# Tuning a minibinder for RutB

The target is the peroxyureidoacrylate/ureidoacrylate amidohydrolase RutB.

Target sequence: MTKDYEKNTTGLLLVDPYNDFLSPEGKSFTRAKEVADSVNLFEHLKAILSSVRKVGIQVFFVPHHRSEPDDFQNWKHPTPYQLRTKERQVFAKGTWGGEFHSDFQPQKGDVIIKEHWGSSGFANTDLDHQLKMHGVQKIIVIGMLANTCIEATARFGMELGYHVTLVKDATAAFSKEAMHAAHEINGPTFAHAIRTTKELLALM

Starting binder sequence: MSAGDAKTIRELEEKIEVMYKILDALEEAQDEAMLKMEYNKEDGELADKYKARYDTLKAQGEIATAVFKYLLRQLYEARRIAAS

Modelled complex:
């Protein structure tokens, strides 16, 4: 039997591992903290990243646009949430909040994908190109947030022909209701697998 | 770790947990006020009402954030002392 996650055809997508999401002083940490604590998020993210590097699975960093003061200045249809993100300067370029968390730094050989402007890491970026150039057929999607960038990226990946795994305790959201929607309602319509960290690590 | 160090750390952790709840509530209220301001931007009086509310909540959030960061620094220092 072939392994479920062969190193040469699997990619790990690490979405939005910013200080503003993952560090106690981050601008959006407090909103995610209750959910993140309930799933032991930080330890699961570390365990997955360590395991994929050990077995040789390619890591792709999939970053949201880092805020700038003039964001959306010439846009005709920014959403209220995009305008709120700009107002708060979430993941602000050139700040600690807009840096990747110290435990989730790119290493030699990791791929850093071009920033996207909404929710999907595939939307108008080099993600699909980079995955194809690395021979990736299966993606494991972890990071922040379960019902926004994770969900949109994973759904888009399914529509592009990738096998998609969600890891329901290696992500968080701003509420239990959002986590339920992401994994129990929406996820089954596009993900080929929805696993726990423990289940995923057993298949590596 | 001494009993005194452990008590200090527990007290700081309890205060920080309260601050997480306060900050979460303030951020949720800020988000709501901002969305209402944007959805009502064609009604100048209503938009101004929600902007005033947003500005008040933002100022409150900044104060709460400063207190929270101060407590975090005290917790990190207390843990450093207990480990030495």

Every structure and binding outcome here is predicted from models of the two proteins together, not measured.

## 1. Leucine 23 and phenylalanine 68 to alanine

With both binder residues cut back to alanine, the design is expected to be a far weaker binder. Leu23, on helix 1, normally rests against the target's Thr30, and Phe68, on helix 2, against its Pro24. The variant has no reliable docking position, plausibly because both helices lose hydrophobic contact.

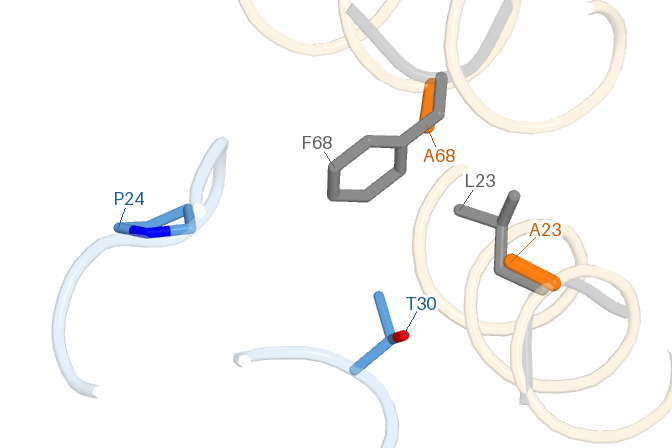
Leucine 23 and phenylalanine 68 to alanine, overlaid on the parent's pose, with old side chains gray, new ones orange, and target Pro24 and Thr30 blue. Throughout, dashed lines are the polar contacts of just the one model drawn; the text follows the consensus of the predictions, so the two can differ.

## 2. Methionine 34 to aspartate, lysine 58 to asparagine

This pair is also expected to give a much weaker binder. Met34 lies against RutB's Leu83 and Arg84, while Lys58 forms a salt bridge with its Glu87. Putting a charge into greasy packing and removing an ion pair could both hurt, and no convincing complex emerges.

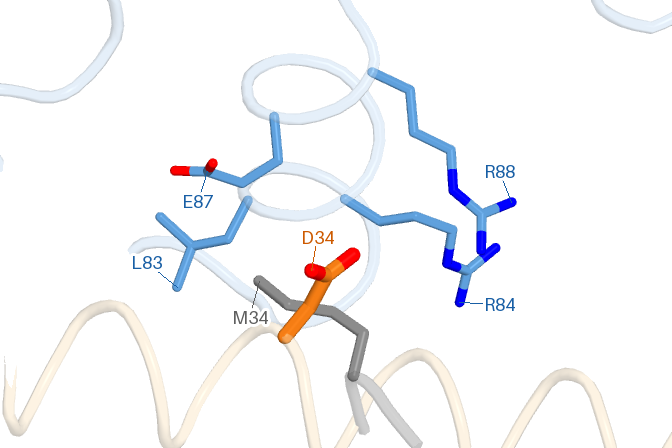
Methionine 34 to aspartate, with target Leu83, Arg84 and Glu87.

## 3. Phenylalanine 68 to tyrosine

Tyrosine is expected to make a stronger binder. The ring stays against target Pro24, adds contact with Thr30, and uses its hydroxyl to hydrogen bond to the Pro24 backbone, probably anchoring helix 2. This design becomes the parent sequence, on which further mutations are made.

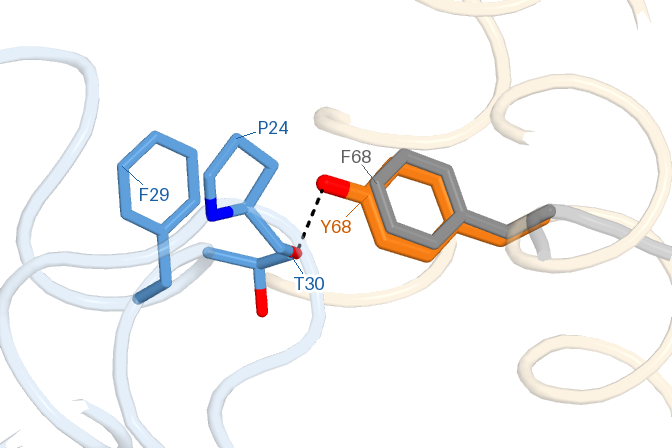
Phenylalanine 68 to tyrosine, with target Pro24, Phe29 and Thr30.

## 4. Glutamate 27 to aspartate

Shortening this helix 1 acid leaves predicted binding about the same. Asp27 still leans on RutB's Arg31 and gains salt bridges to its Arg84 and Arg88. Elsewhere, binder Gln30 settles against Arg84, but Tyr68 loses its packing with target Pro24, which may offset the gains.

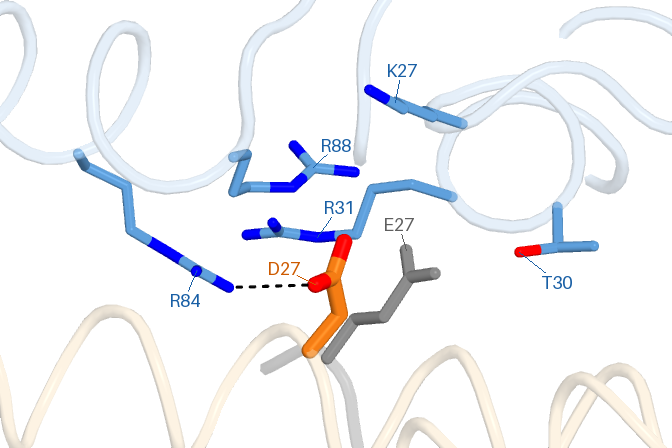
Glutamate 27 to aspartate, with target Arg31, Arg84 and Arg88.

## 5. Aspartate 24 to glutamate

The longer acid is expected to yield a weaker binder. On helix 1, Asp24 pairs with target Arg31 near the negatively charged target Glu34. Glu24 loses that bridge and keeps the repulsive neighbor. The extra length may fit poorly, even though binder Glu27 gains a bridge to target Arg88.

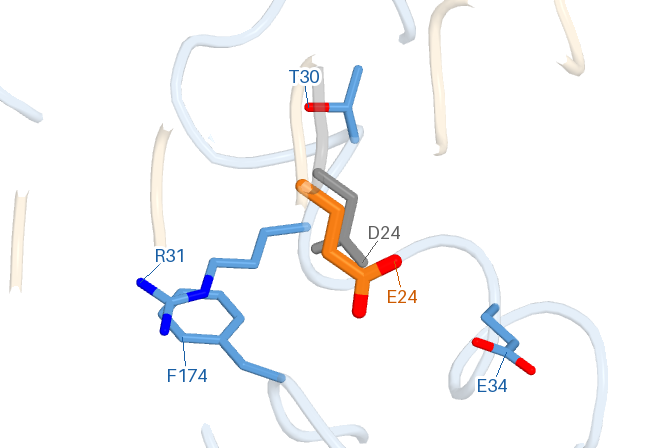
Aspartate 24 to glutamate, with target Arg31 and Glu34.

## 6. Glutamate 27 to serine

This design is expected to bind about as well as the parent sequence, which stays in place. Ser27 keeps the contact with target Arg31 and adds a hydrogen bond to it, suggesting that a negative charge is optional here.

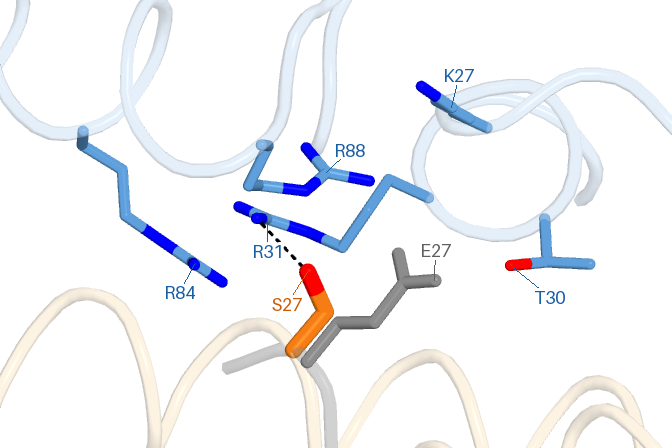
Glutamate 27 to serine, with target Arg31, Arg84 and Arg88.

## 7. Methionine 34 to phenylalanine

The result is expected to be a far stronger binder. Phe34, on helix 1, keeps methionine's contacts with RutB's Leu83 and Arg84 and also reaches Glu87. A broad, rigid ring probably covers the leucine and the carbon stems of the charged residues better than a flexible chain. The mutation joins the parent sequence.

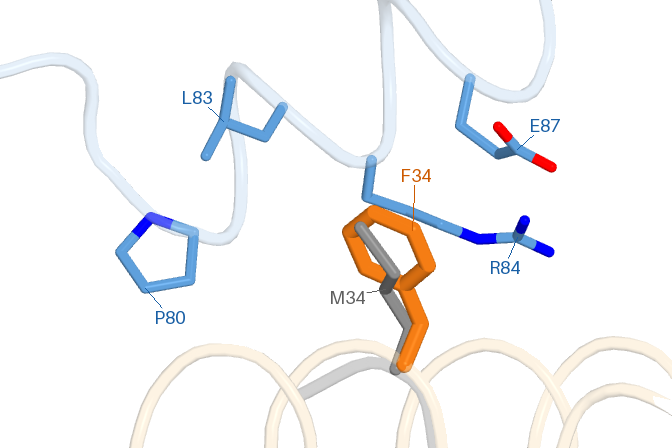
Methionine 34 to phenylalanine, with target Leu83, Arg84 and Glu87.

## 8. Aspartate 24 to leucine

A weaker binder is expected from this swap. Leu24 still touches target Arg31 but cannot form the salt bridge, and binder Leu23 loses its hold on target Thr30. The added bulk may disturb how this stretch of helix sits.

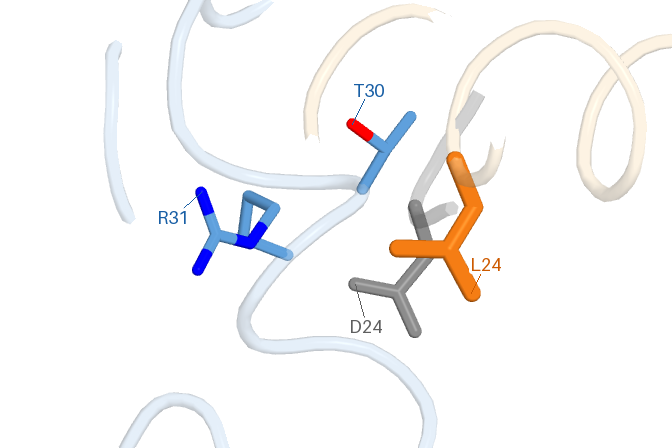
Aspartate 24 to leucine, with target Thr30 and Arg31.

## 9. Glutamate 28 to methionine, phenylalanine 34 to glycine

This design is expected to be a much weaker binder, and its placement on RutB is uncertain. Glu28 only grazes target Arg31 in the parent, whereas Phe34 covers target Leu83, Arg84 and Glu87. Glycine removes that cover and tends to destabilize helices, making it the likelier cause, though the two effects are not separated.

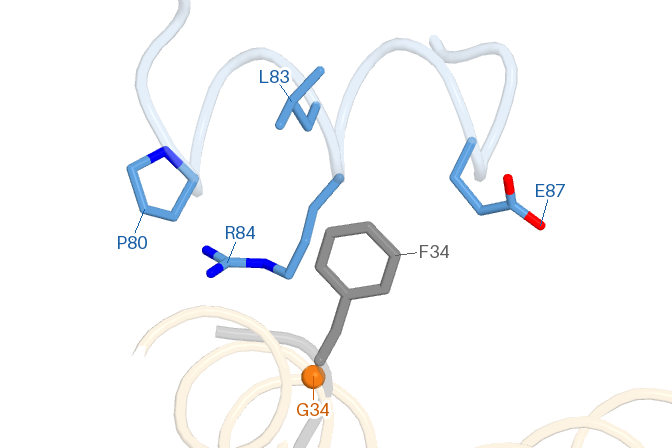
Phenylalanine 34 to glycine, with target Leu83, Arg84 and Glu87.

## 10. Glutamate 28 to aspartate, glutamine 30 to alanine

Expected binding is essentially unchanged, and neither helix 1 mutation is kept. Asp28 turns a glancing contact with target Arg31 into a salt bridge, while Ala30 gives up glutamine's hydrogen bond to target Arg84. The changes may cancel, or both may matter little.

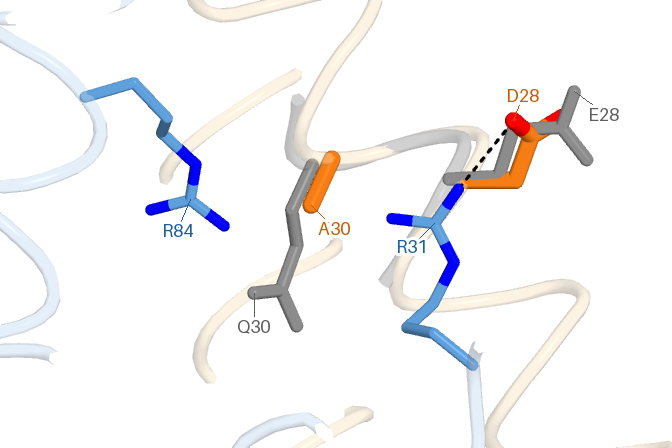
Glutamate 28 to aspartate and glutamine 30 to alanine, with target Arg31 and Arg84.

## 11. Aspartate 24 to glutamate, phenylalanine 34 to valine

Together these are expected to produce a far weaker binder, with no dependable bound arrangement. Glu24 alone already loses the bridge to target Arg31 in design 5, and valine is probably too short to replace the ring against RutB's Leu83, Arg84 and Glu87.

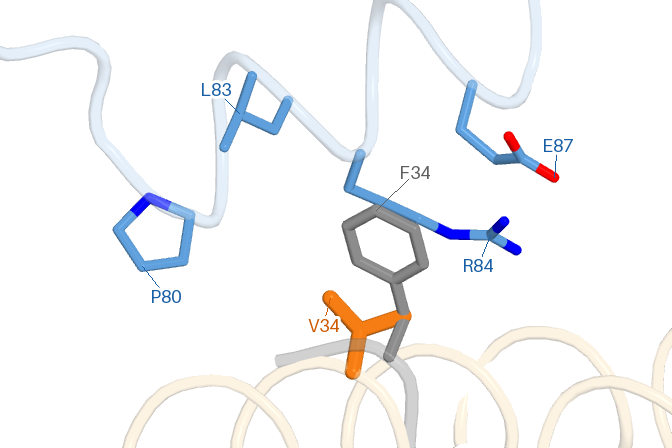
Phenylalanine 34 to valine, overlaid on the parent's pose, with target Leu83, Arg84 and Glu87.

## 12. Tyrosine 20 to threonine, aspartate 24 to alanine

The double mutant is expected to be a stronger binder and becomes the parent sequence. On helix 1, Thr20 keeps tyrosine's contacts with target Thr30 and Lys33. Ala24 gives up the bridge to target Arg31 but also escapes repulsion from target Glu34. Binder Glu28 now rests on Arg31, while binder Glu38 leaves target Leu83.

Since glutamate and leucine both fare worse at position 24, smaller side chains may let the helix sit more comfortably. Neither mutation can take the credit alone.

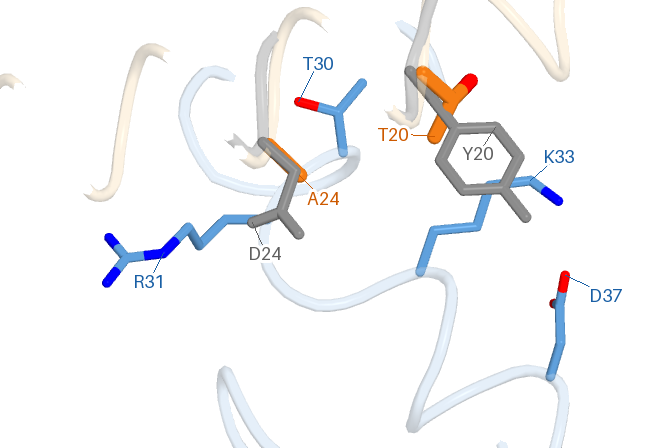
Tyrosine 20 to threonine and aspartate 24 to alanine, with target Thr30, Arg31 and Lys33.

## 13. Tyrosine 68 to isoleucine

Isoleucine is expected to make a far weaker binder. It has no lasting contact with RutB, so the hydrogen bond to target Pro24 and the packing against Pro24 and Thr30 disappear. A short, branched side chain apparently cannot span the gap.

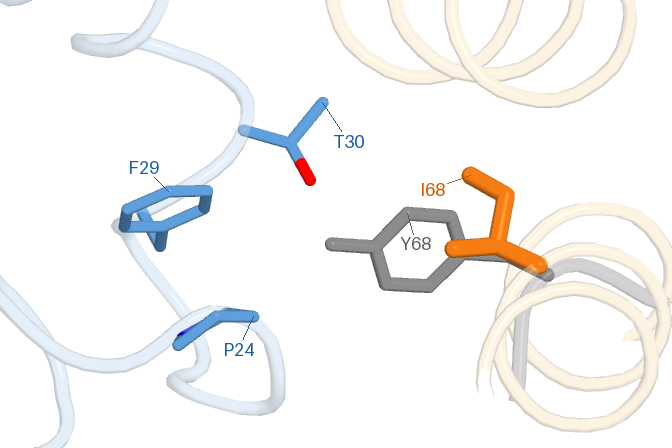
Tyrosine 68 to isoleucine, with target Pro24, Phe29 and Thr30.

## 14. Glutamate 28 to serine

The design is expected to be a comparable binder and is not carried forward. Glu28 lies against target Arg31, whereas Ser28 only brushes it, so that contact seems to contribute little.

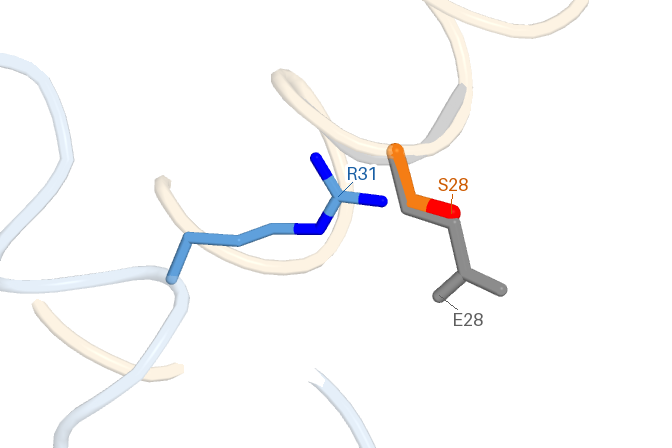
Glutamate 28 to serine, with target Arg31.

## 15. Tyrosine 68 to leucine

This variant is expected to be a weaker binder. Leu68 loses both the packing and the hydrogen bond at target Pro24 and just skims Thr30. The penalty is smaller than with isoleucine, but hydrophobicity alone seems a poor substitute for tyrosine's reach and hydroxyl.

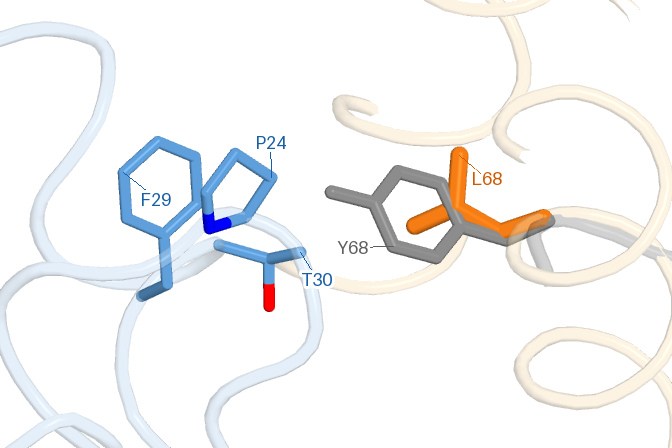
Tyrosine 68 to leucine, with target Pro24, Phe29 and Thr30.

## 16. Phenylalanine 34 to valine, lysine 58 to serine

Here too the expectation is a weaker binder. Val34 trades the ring's broad packing for faint contact with RutB's Pro80 and Arg84, and Ser58, on helix 2, loses the salt bridge to its Glu87. Either loss could loosen the grip on this target helix.

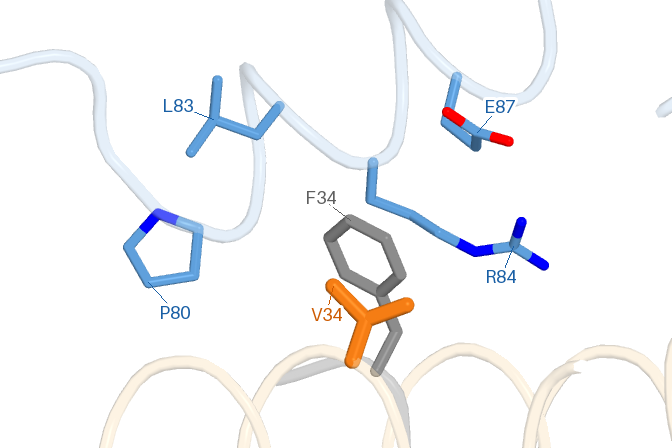
Phenylalanine 34 to valine, with target Pro80, Leu83, Arg84 and Glu87.

## 17. Glutamate 27 to aspartate, leucine 72 to valine

Predicted binding stays level, so the parent sequence stands. Asp27 adds salt bridges to target Arg31, Arg84 and Arg88. On helix 2, Val72 largely withdraws from target Pro24 and Glu25, while binder Lys69 and Arg73 pick up contact with Glu25, the arginine through a salt bridge. Such ion pairs may gain little because water competes for the charges, or the lost packing may offset them.

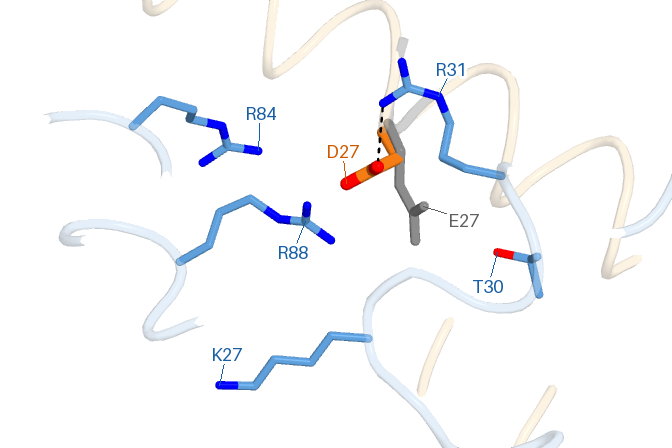
Glutamate 27 to aspartate, with target Arg31, Arg84 and Arg88.

## What RutB wants from a binder

Design 12 is the best overall and is expected to be a far stronger binder than the start. It carries tyrosine 20 to threonine, aspartate 24 to alanine, methionine 34 to phenylalanine and phenylalanine 68 to tyrosine.

Final binder sequence: MSAGDAKTIRELEEKIEVMTKILAALEEAQDEAFLKMEYNKEDGELADKYKARYDTLKAQGEIATAVYKYLLRQLYEARRIAAS

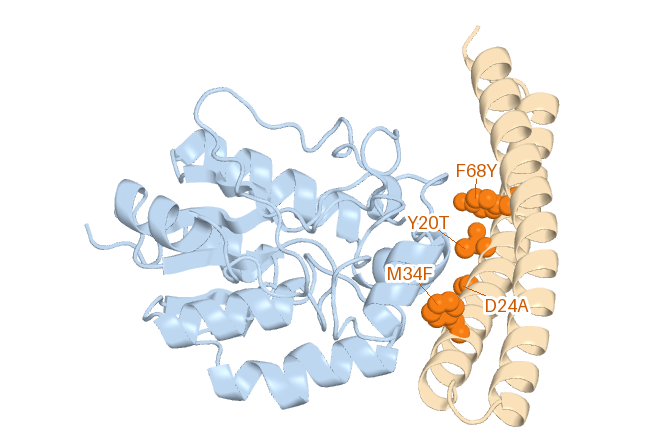
The final complex, with RutB pale blue, the binder pale orange, and side chains that differ from the start as orange spheres.

The predictions favor an aromatic anchor on each binder helix. Phe34 spreads across the target's Leu83, Arg84 and Glu87, while Tyr68 reaches its Thr30 and hydrogen bonds to the loop backbone at Pro24. They also favor the small pair Thr20 and Ala24, facing the target helix around Thr30.

The best design retains Leu23 against target Thr30, Asp31 paired with target Arg31 and Arg84, Tyr54 and Lys58 at target Glu87, and Leu35, Glu38 and Tyr39 around target Pro80. None of these is tested alone. Binder positions 27 and 28 accept acids or serine, and extra salt bridges there bring no clear predicted benefit.

The models argue against glutamate or leucine at position 24, aliphatic replacements at 68, and probably small or acidic residues at 34, although those appear only alongside a second mutation.